# Shaping a Nanobody Against Ribosomal Protein S7

The target was ribosomal protein S7 from Candidatus Parvarchaeum acidiphilum ARMAN-4.

Target sequence: MNIVERLISHLMVPGHRGKKHLRTSKLMSGRFSTASNLVENAFDLISKDGLNPLQVLVKAIENSAPREEVMTLLIGGQRLAKQVDTAPIRRVDLALRWIAEGTYQLSATGKKADKALYEILTQAANNQDIAFPISKRVDTERQAASSR

Starting nanobody, numbered sequentially along the chain: QVQLVESGGGVVQTGDSLMLSCTVSGHSLSRFVAGWFRQTPRKQREFVAAILRAVGVEIYGNSVKGRFTVSRDNAKNMVYLRMNSLKPEDTAVYFCAVNSKLPGILISESEYDYWGQGTQVTVSS

The predicted pose of the binder on its target:
Amino acid sequence: MNIVERLISHLMVPGHRGKKHLRTSKLMSGRFSTASNLVENAFDLISKDGLNPLQVLVKAIENSAPREEVMTLLIGGQRLAKQVDTAPIRRVDLALRWIAEGTYQLSATGKKADKALYEILTQAANNQDIAFPISKRVDTERQAASSR
Amino acid sequence: QVQLVESGGGVVQTGDSLMLSCTVSGHSLSRFVAGWFRQTPRKQREFVAAILRAVGVEIYGNSVKGRFTVSRDNAKNMVYLRMNSLKPEDTAVYFCAVNSKLPGILISESEYDYWGQGTQVTVSS
């Protein structure tokens, strides 16, 4: 699965719904088409800036991916918070997840979802902490640093 | 031939506001992503702000975030930098820059191919 298909997959998973029992195949098909159009429209806006959408996406993922995080370990029946290095595959998955979450949060303020995704991607590619995925990465790494 | 001319620099006090302007000639500003950089005597040129051309998304350097605002007026072929709550650390020569290529990232000075001469901003205590 290429990186664009992975982004679409993360945009299909709504972070606040939580009711799996009501899903149908028709609902999943509508979500895929909506998420695919969302990405296509956001990429068109990036292209209008004179930027390469794939390069922007790759840079946004790189800047949003944490290198360290907190993990809860069970040692002798006790829960201990431990700073750990984030695995490479998980780094990309977290970045994509937070890009999707940030898009959803920003669109909830009344902004159209394609414009929200466009803003998240361009801001994250330029390491702007106003973008949720960047602020989330910074917080995650800060919490890891304080658990050392 | 693209030419950039900055104006609005000067000497101000800590806490003051100042607005820099950049006049672009030779081509329509609407073709460019526009940015501001600054140079202090002891450091490499530092990214200050940039503004994208499609929707006008604004990108800021960490040291100026929340205090400076970048804007553009394509009809007048001008780029602006509004600087509020100025500090002595903001003392620098400020440069306007645009690019005509597909940039990789906007915070790198190497992505900008047209530059102005710069305008001095001095913030005293």

All structures and binding outcomes here were computed, and none was tested by experiment.

## The CDR2 and CDR3 loops

The first candidate, L52E+A54E in CDR2, was predicted to bind far worse than the starting nanobody, which remained the working design. Binder L52 had rested against target D49 and T122, while binder A54 touched target K48 and hydrogen-bonded through its backbone to D49. The variant could not be placed reliably, plausibly because the new carboxylates were repelled by that aspartate, though neither was tested alone.

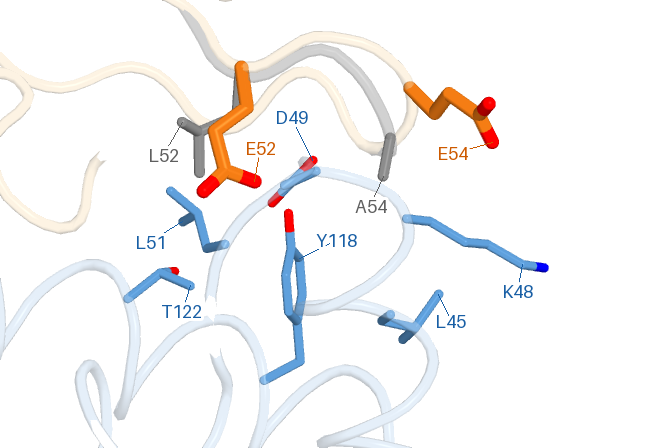
L52E+A54E is overlaid on the earlier pose, with old side chains in gray, new ones in orange and target residues, including K48, D49 and T122, in blue. Dashes in these pictures mark polar contacts in a single prediction; only those that persist from model to model count as bonds in the text.

With L106F in CDR3, computed binding went down. The leucine had lain against target N126 and bonded to it through the main chain. Phenylalanine preserved the hydrophobic character but gave no dependable binding mode, suggesting that a broad, rigid ring fitted this site less well.

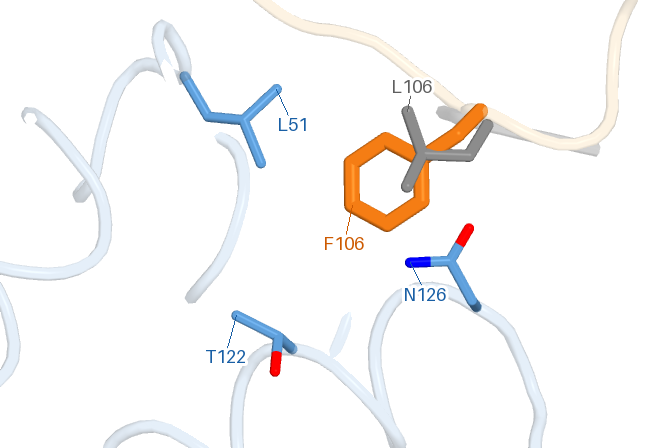
L106F is shown with target L51, T122 and N126.

The CDR2 replacement R53H was predicted to bind better and entered the working design. Like arginine, histidine hydrogen-bonded to the backbone of target K48, touched target D49 and bonded to that aspartate through its own backbone. It also packed against K48, and binder A54 gained contact with target L45. The compact ring may have let the loop settle more closely.

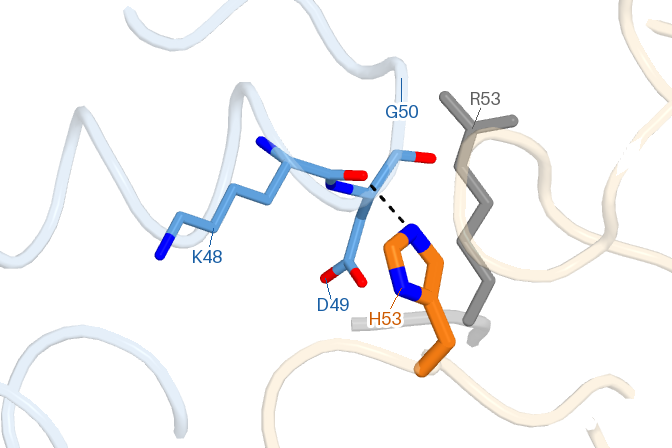
R53H is shown with target K48, D49 and G50.

E58T, also in CDR2, underperformed badly in silico and was dropped. Binder E58 had made no steady contact with the target, so the contacts did not explain why a credible complex was lost. An effect on loop shape was one possibility.

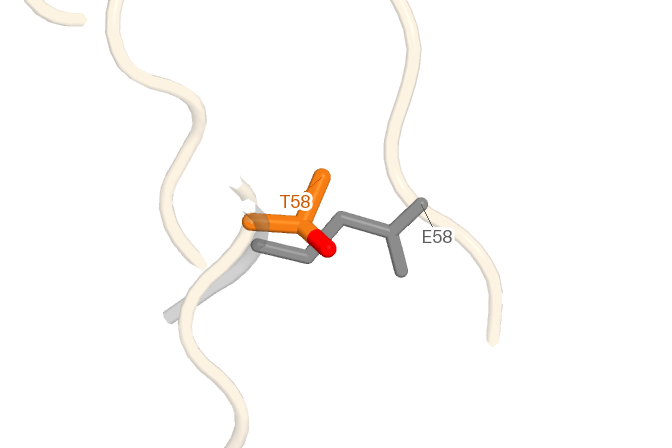
E58T is shown with no target residue near enough to draw.

The candidate carrying I107P in CDR3 was less likely to bind, by the model. Isoleucine had leaned on target N126, whereas the proline variant found no clear placement. Proline removes the backbone NH and restricts the main chain, and either change could have disturbed the loop here.

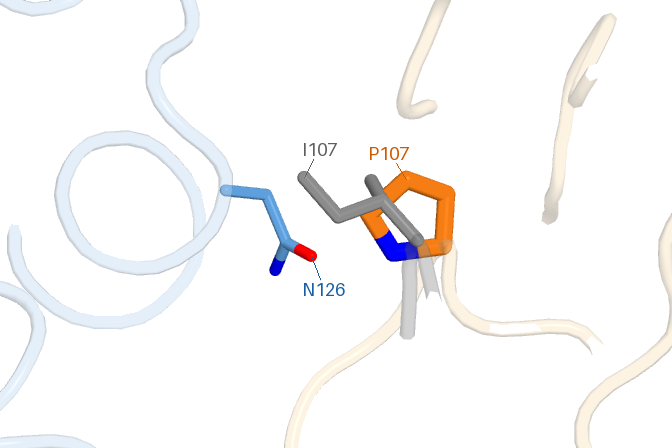
I107P is shown beside target N126.

## CDR2 and the surface around target D49

Pairing replacements in CDR2 and CDR3, L52Q+I107A sent computed binding sharply down and was not kept. Binder L52 had contacted target D49 and T122, and binder I107 had contacted target N126. Making one side chain polar and shortening the other probably weakened packing, but the uncertain complex that resulted could not be blamed on either alone.

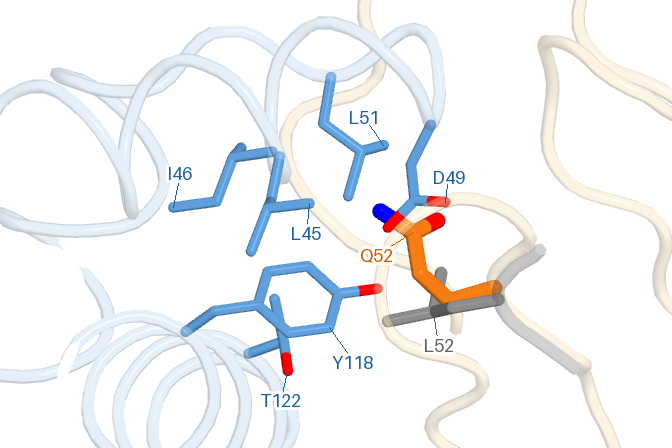
L52Q is overlaid on the earlier pose near target D49, L51, Y118 and T122.

L52G outperformed the working design in silico and was carried forward. Glycine gave up the leucine's contact with target T122 and only grazed target D49. Elsewhere, binder A54, V57 and L106 lost their packing against target L45, E119 and N126, respectively. In exchange, binder V33 in CDR1 met target G50, and new main-chain hydrogen bonds joined binder H53 to target D49 and binder A54 to target K48. Removing the side chain seemingly gave CDR2 the room or flexibility to lie backbone to backbone with the target, which may have outweighed the lost packing.

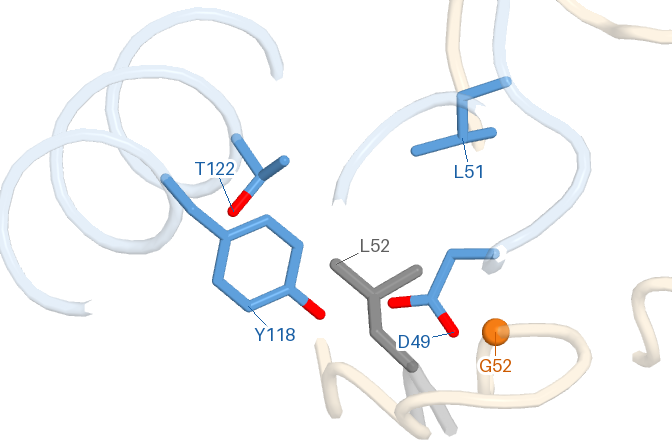
L52G is shown with target D49, L51, Y118 and T122.

Next came H53T+V57I in CDR2, which was predicted to bind far better and became the working design. Threonine retained the histidine's contacts with target D49, and its hydroxyl could bond to the backbone of target K48, D49 and G50, where the ring had reached only that of K48. Isoleucine kept the valine's backbone bonds to target D49 and Y118 and added packing against target Y118, E119 and T122. Binder A54 ceased to pack against target K48. A short polar group appeared to suit the target's exposed backbone, and a slightly longer aliphatic group its helix, but their separate contributions were unknown.

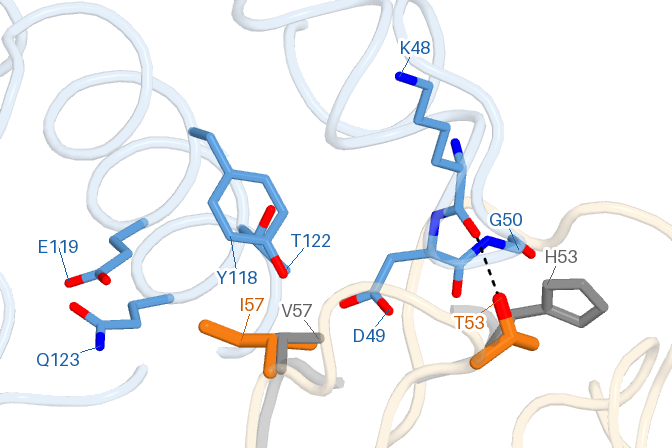
H53T+V57I is shown with target residues including K48, D49, G50, Y118, E119 and T122.

I57K+I59L made the nanobody much less likely to bind, by the model, and was discarded. Binder I57 had covered the helix around target Y118, and binder I59 had touched target N126 and Q128. No trustworthy arrangement survived, even though target E119 offered lysine a potential partner. Burial of a charge or loss of the isoleucines' β-branched shape might have been responsible.

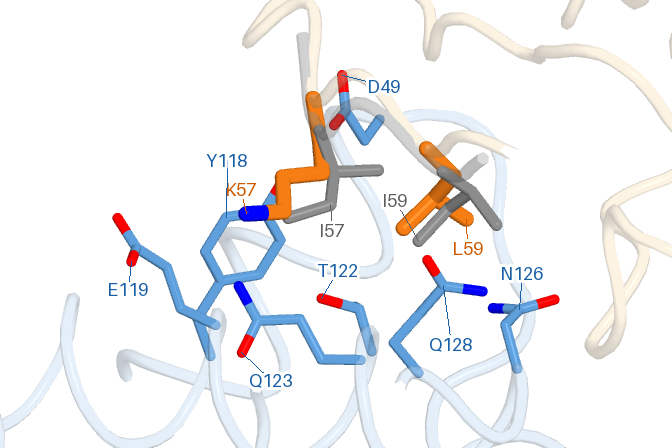
I57K+I59L is shown with target residues including Y118, E119, T122, N126 and Q128.

Computed binding also fell steeply with I59N alone. The isoleucine's packing against target N126 and Q128 gave way to a poorly defined complex. Although both partners were polar, they apparently favored a nonpolar surface to lie against over another amide.

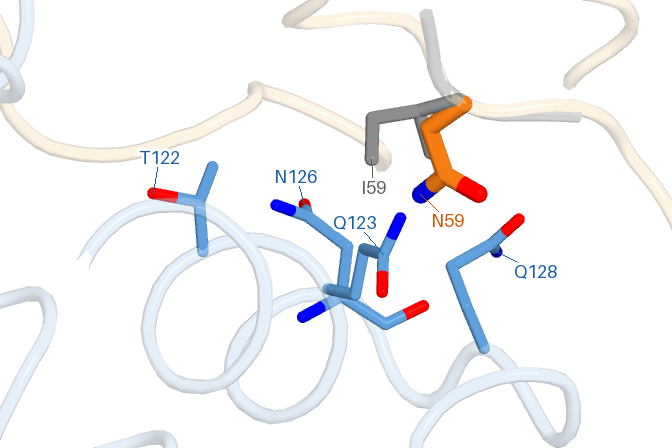
I59N is overlaid on the earlier pose near target T122, Q123, N126 and Q128.

The G52V candidate was predicted to bind far worse, so glycine stayed. Binder G52 had scarcely met target D49, yet with valine the model could not settle on a binding mode. A side chain branching so near the backbone may have obstructed the close approach of CDR2.

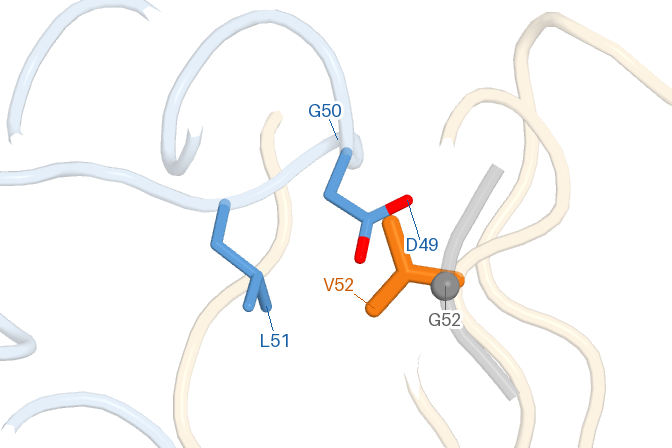
G52V is overlaid on the earlier pose near target D49, G50 and L51.

## CDR3 and the flanks of the CDR2 turn

In CDR3, G104Y underperformed in silico and was not adopted. Glycine had hydrogen-bonded through its backbone to target Q55. Tyrosine instead packed against target Q55, V56 and K59, while binder I105 lost contact with target A125. The added surface apparently did not repay the lost bond and the disturbance next door.

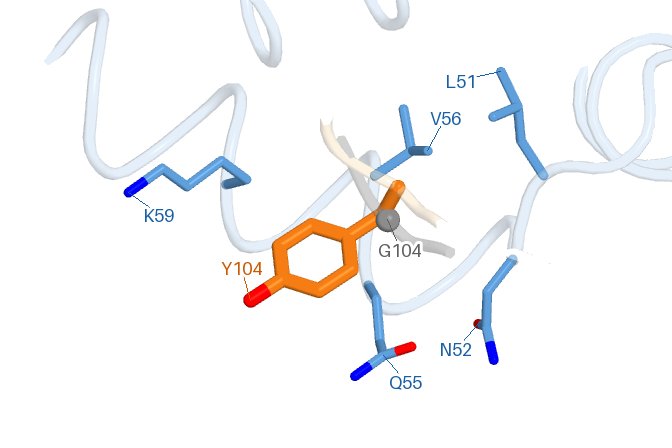
G104Y is shown with target L51, N52, Q55, V56 and K59.

G56Y+I107F, spanning CDR2 and CDR3, was far less likely to bind, by the model. The backbone of binder G56 had bonded to target D49, and binder I107 had supplied both packing and a backbone bond to target N126. Either aromatic ring could have displaced its loop, but no reliable structure emerged to distinguish their effects.

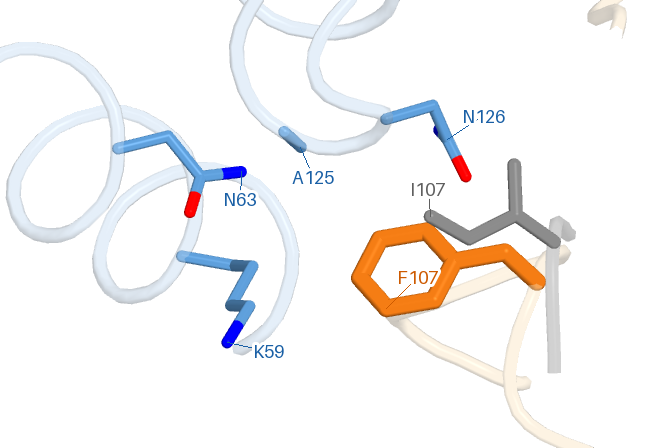
I107F is shown with target K59, N63, A125 and N126.

For G52Y in CDR2, computed binding dropped far below that of the working design. Glycine had only brushed target D49, and tyrosine left the nanobody without a convincing position. The large ring probably demanded space that the loop no longer had.

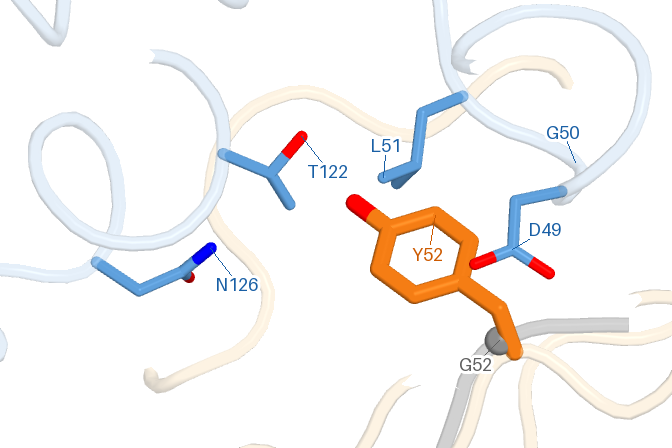
G52Y is overlaid on the earlier pose near target D49, G50, L51, T122 and N126.

The CDR3 replacement L106Q was predicted to bind much worse. In the working design, leucine nestled against target L51 and bonded through its backbone to target N126. Glutamine could in principle have kept that bond, so the unresolved complex pointed to lost hydrophobic packing. Together with L106F, this suggested that both shape and nonpolar character mattered.

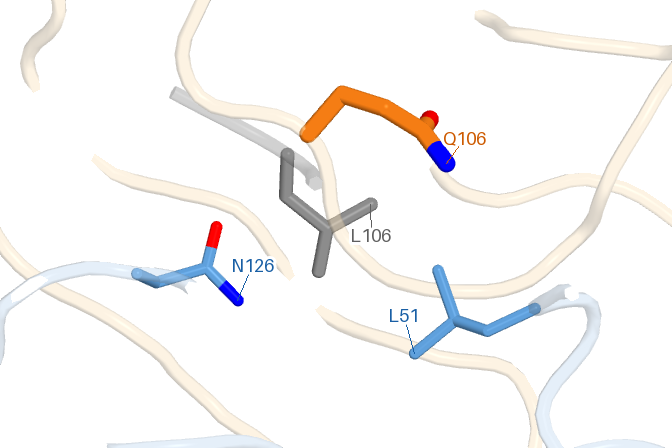
L106Q is overlaid on the earlier pose near target L51 and N126.

I57Y in CDR2 underperformed by a wide margin in silico. Isoleucine had fitted against target Y118, E119 and T122 while its backbone bonded to target D49 and Y118. Tyrosine yielded no secure fit. Since valine and isoleucine had both been accommodated, the site seemed to prefer a modest, branched aliphatic group.

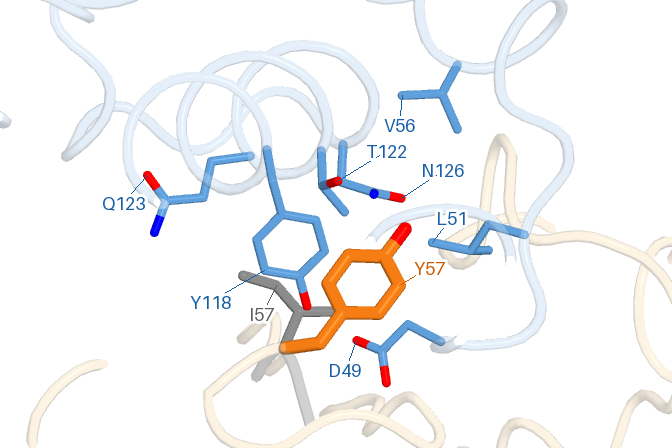
I57Y is overlaid on the earlier pose near target residues including D49, Y118, T122 and N126.

With G52R, the nanobody was predicted to bind far worse, and the working design was retained. Glycine's faint contact with target D49 was replaced by no interaction that could be modeled with confidence. Arginine might have been expected to pair with the aspartate, but, as with valine and tyrosine, crowding was a likely obstacle.

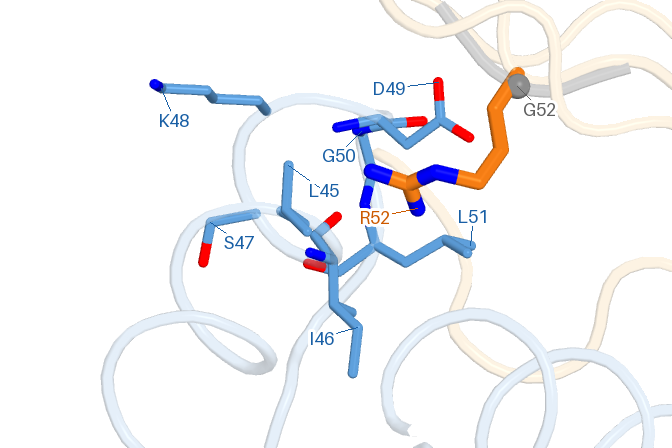
G52R is overlaid on the earlier pose near target residues including K48, D49, G50 and L51.

## The interface as a whole

The best design overall carried L52G+R53T+V57I and was predicted to bind far better than the starting nanobody, in a confidently modeled complex.

Final sequence: QVQLVESGGGVVQTGDSLMLSCTVSGHSLSRFVAGWFRQTPRKQREFVAAIGTAVGIEIYGNSVKGRFTVSRDNAKNMVYLRMNSLKPEDTAVYFCAVNSKLPGILISESEYDYWGQGTQVTVSS

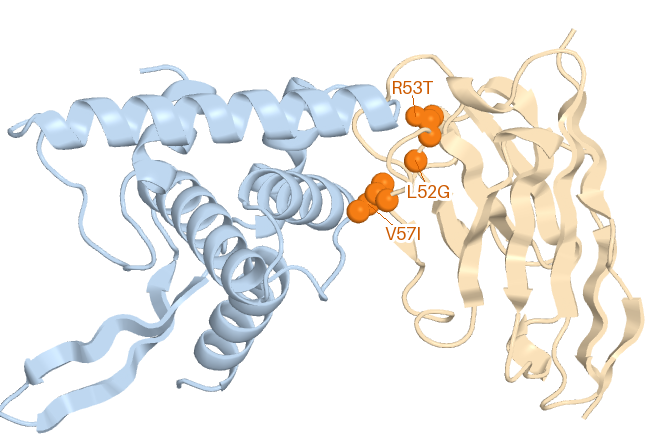
The final complex is shown with the target in pale blue, the binder in pale orange and the side chains that differ from the start as orange spheres.

The predictions favored a CDR2 loop wrapped closely around target D49, which formed hydrogen bonds with the binder backbone from T53 through I57. This arrangement fared best with glycine at binder position 52, a small hydrogen-bonding threonine at 53, and isoleucines at 57 and 59 lying along the target surface from Y118 to Q128. Alongside it, the backbone of binder Y60 bonded to target Q128 and binder K65 formed a salt bridge with target D129, although neither was varied.

In CDR3, the predictions favored glycine at 104, with its backbone bond to target Q55, and aliphatic side chains at 106 and 107. Binder L102, P103 and L106 gathered around target L51, while the backbones of binder L106 and I107 engaged target N126.

They disfavored polar or charged substitutes for the aliphatic packing residues, proline at binder position 107 and threonine in place of binder E58. Every candidate that introduced phenylalanine or tyrosine also lost ground. By the model, this target was best met with close backbone hydrogen bonding, supported by aliphatic side chains just large enough to fill the space.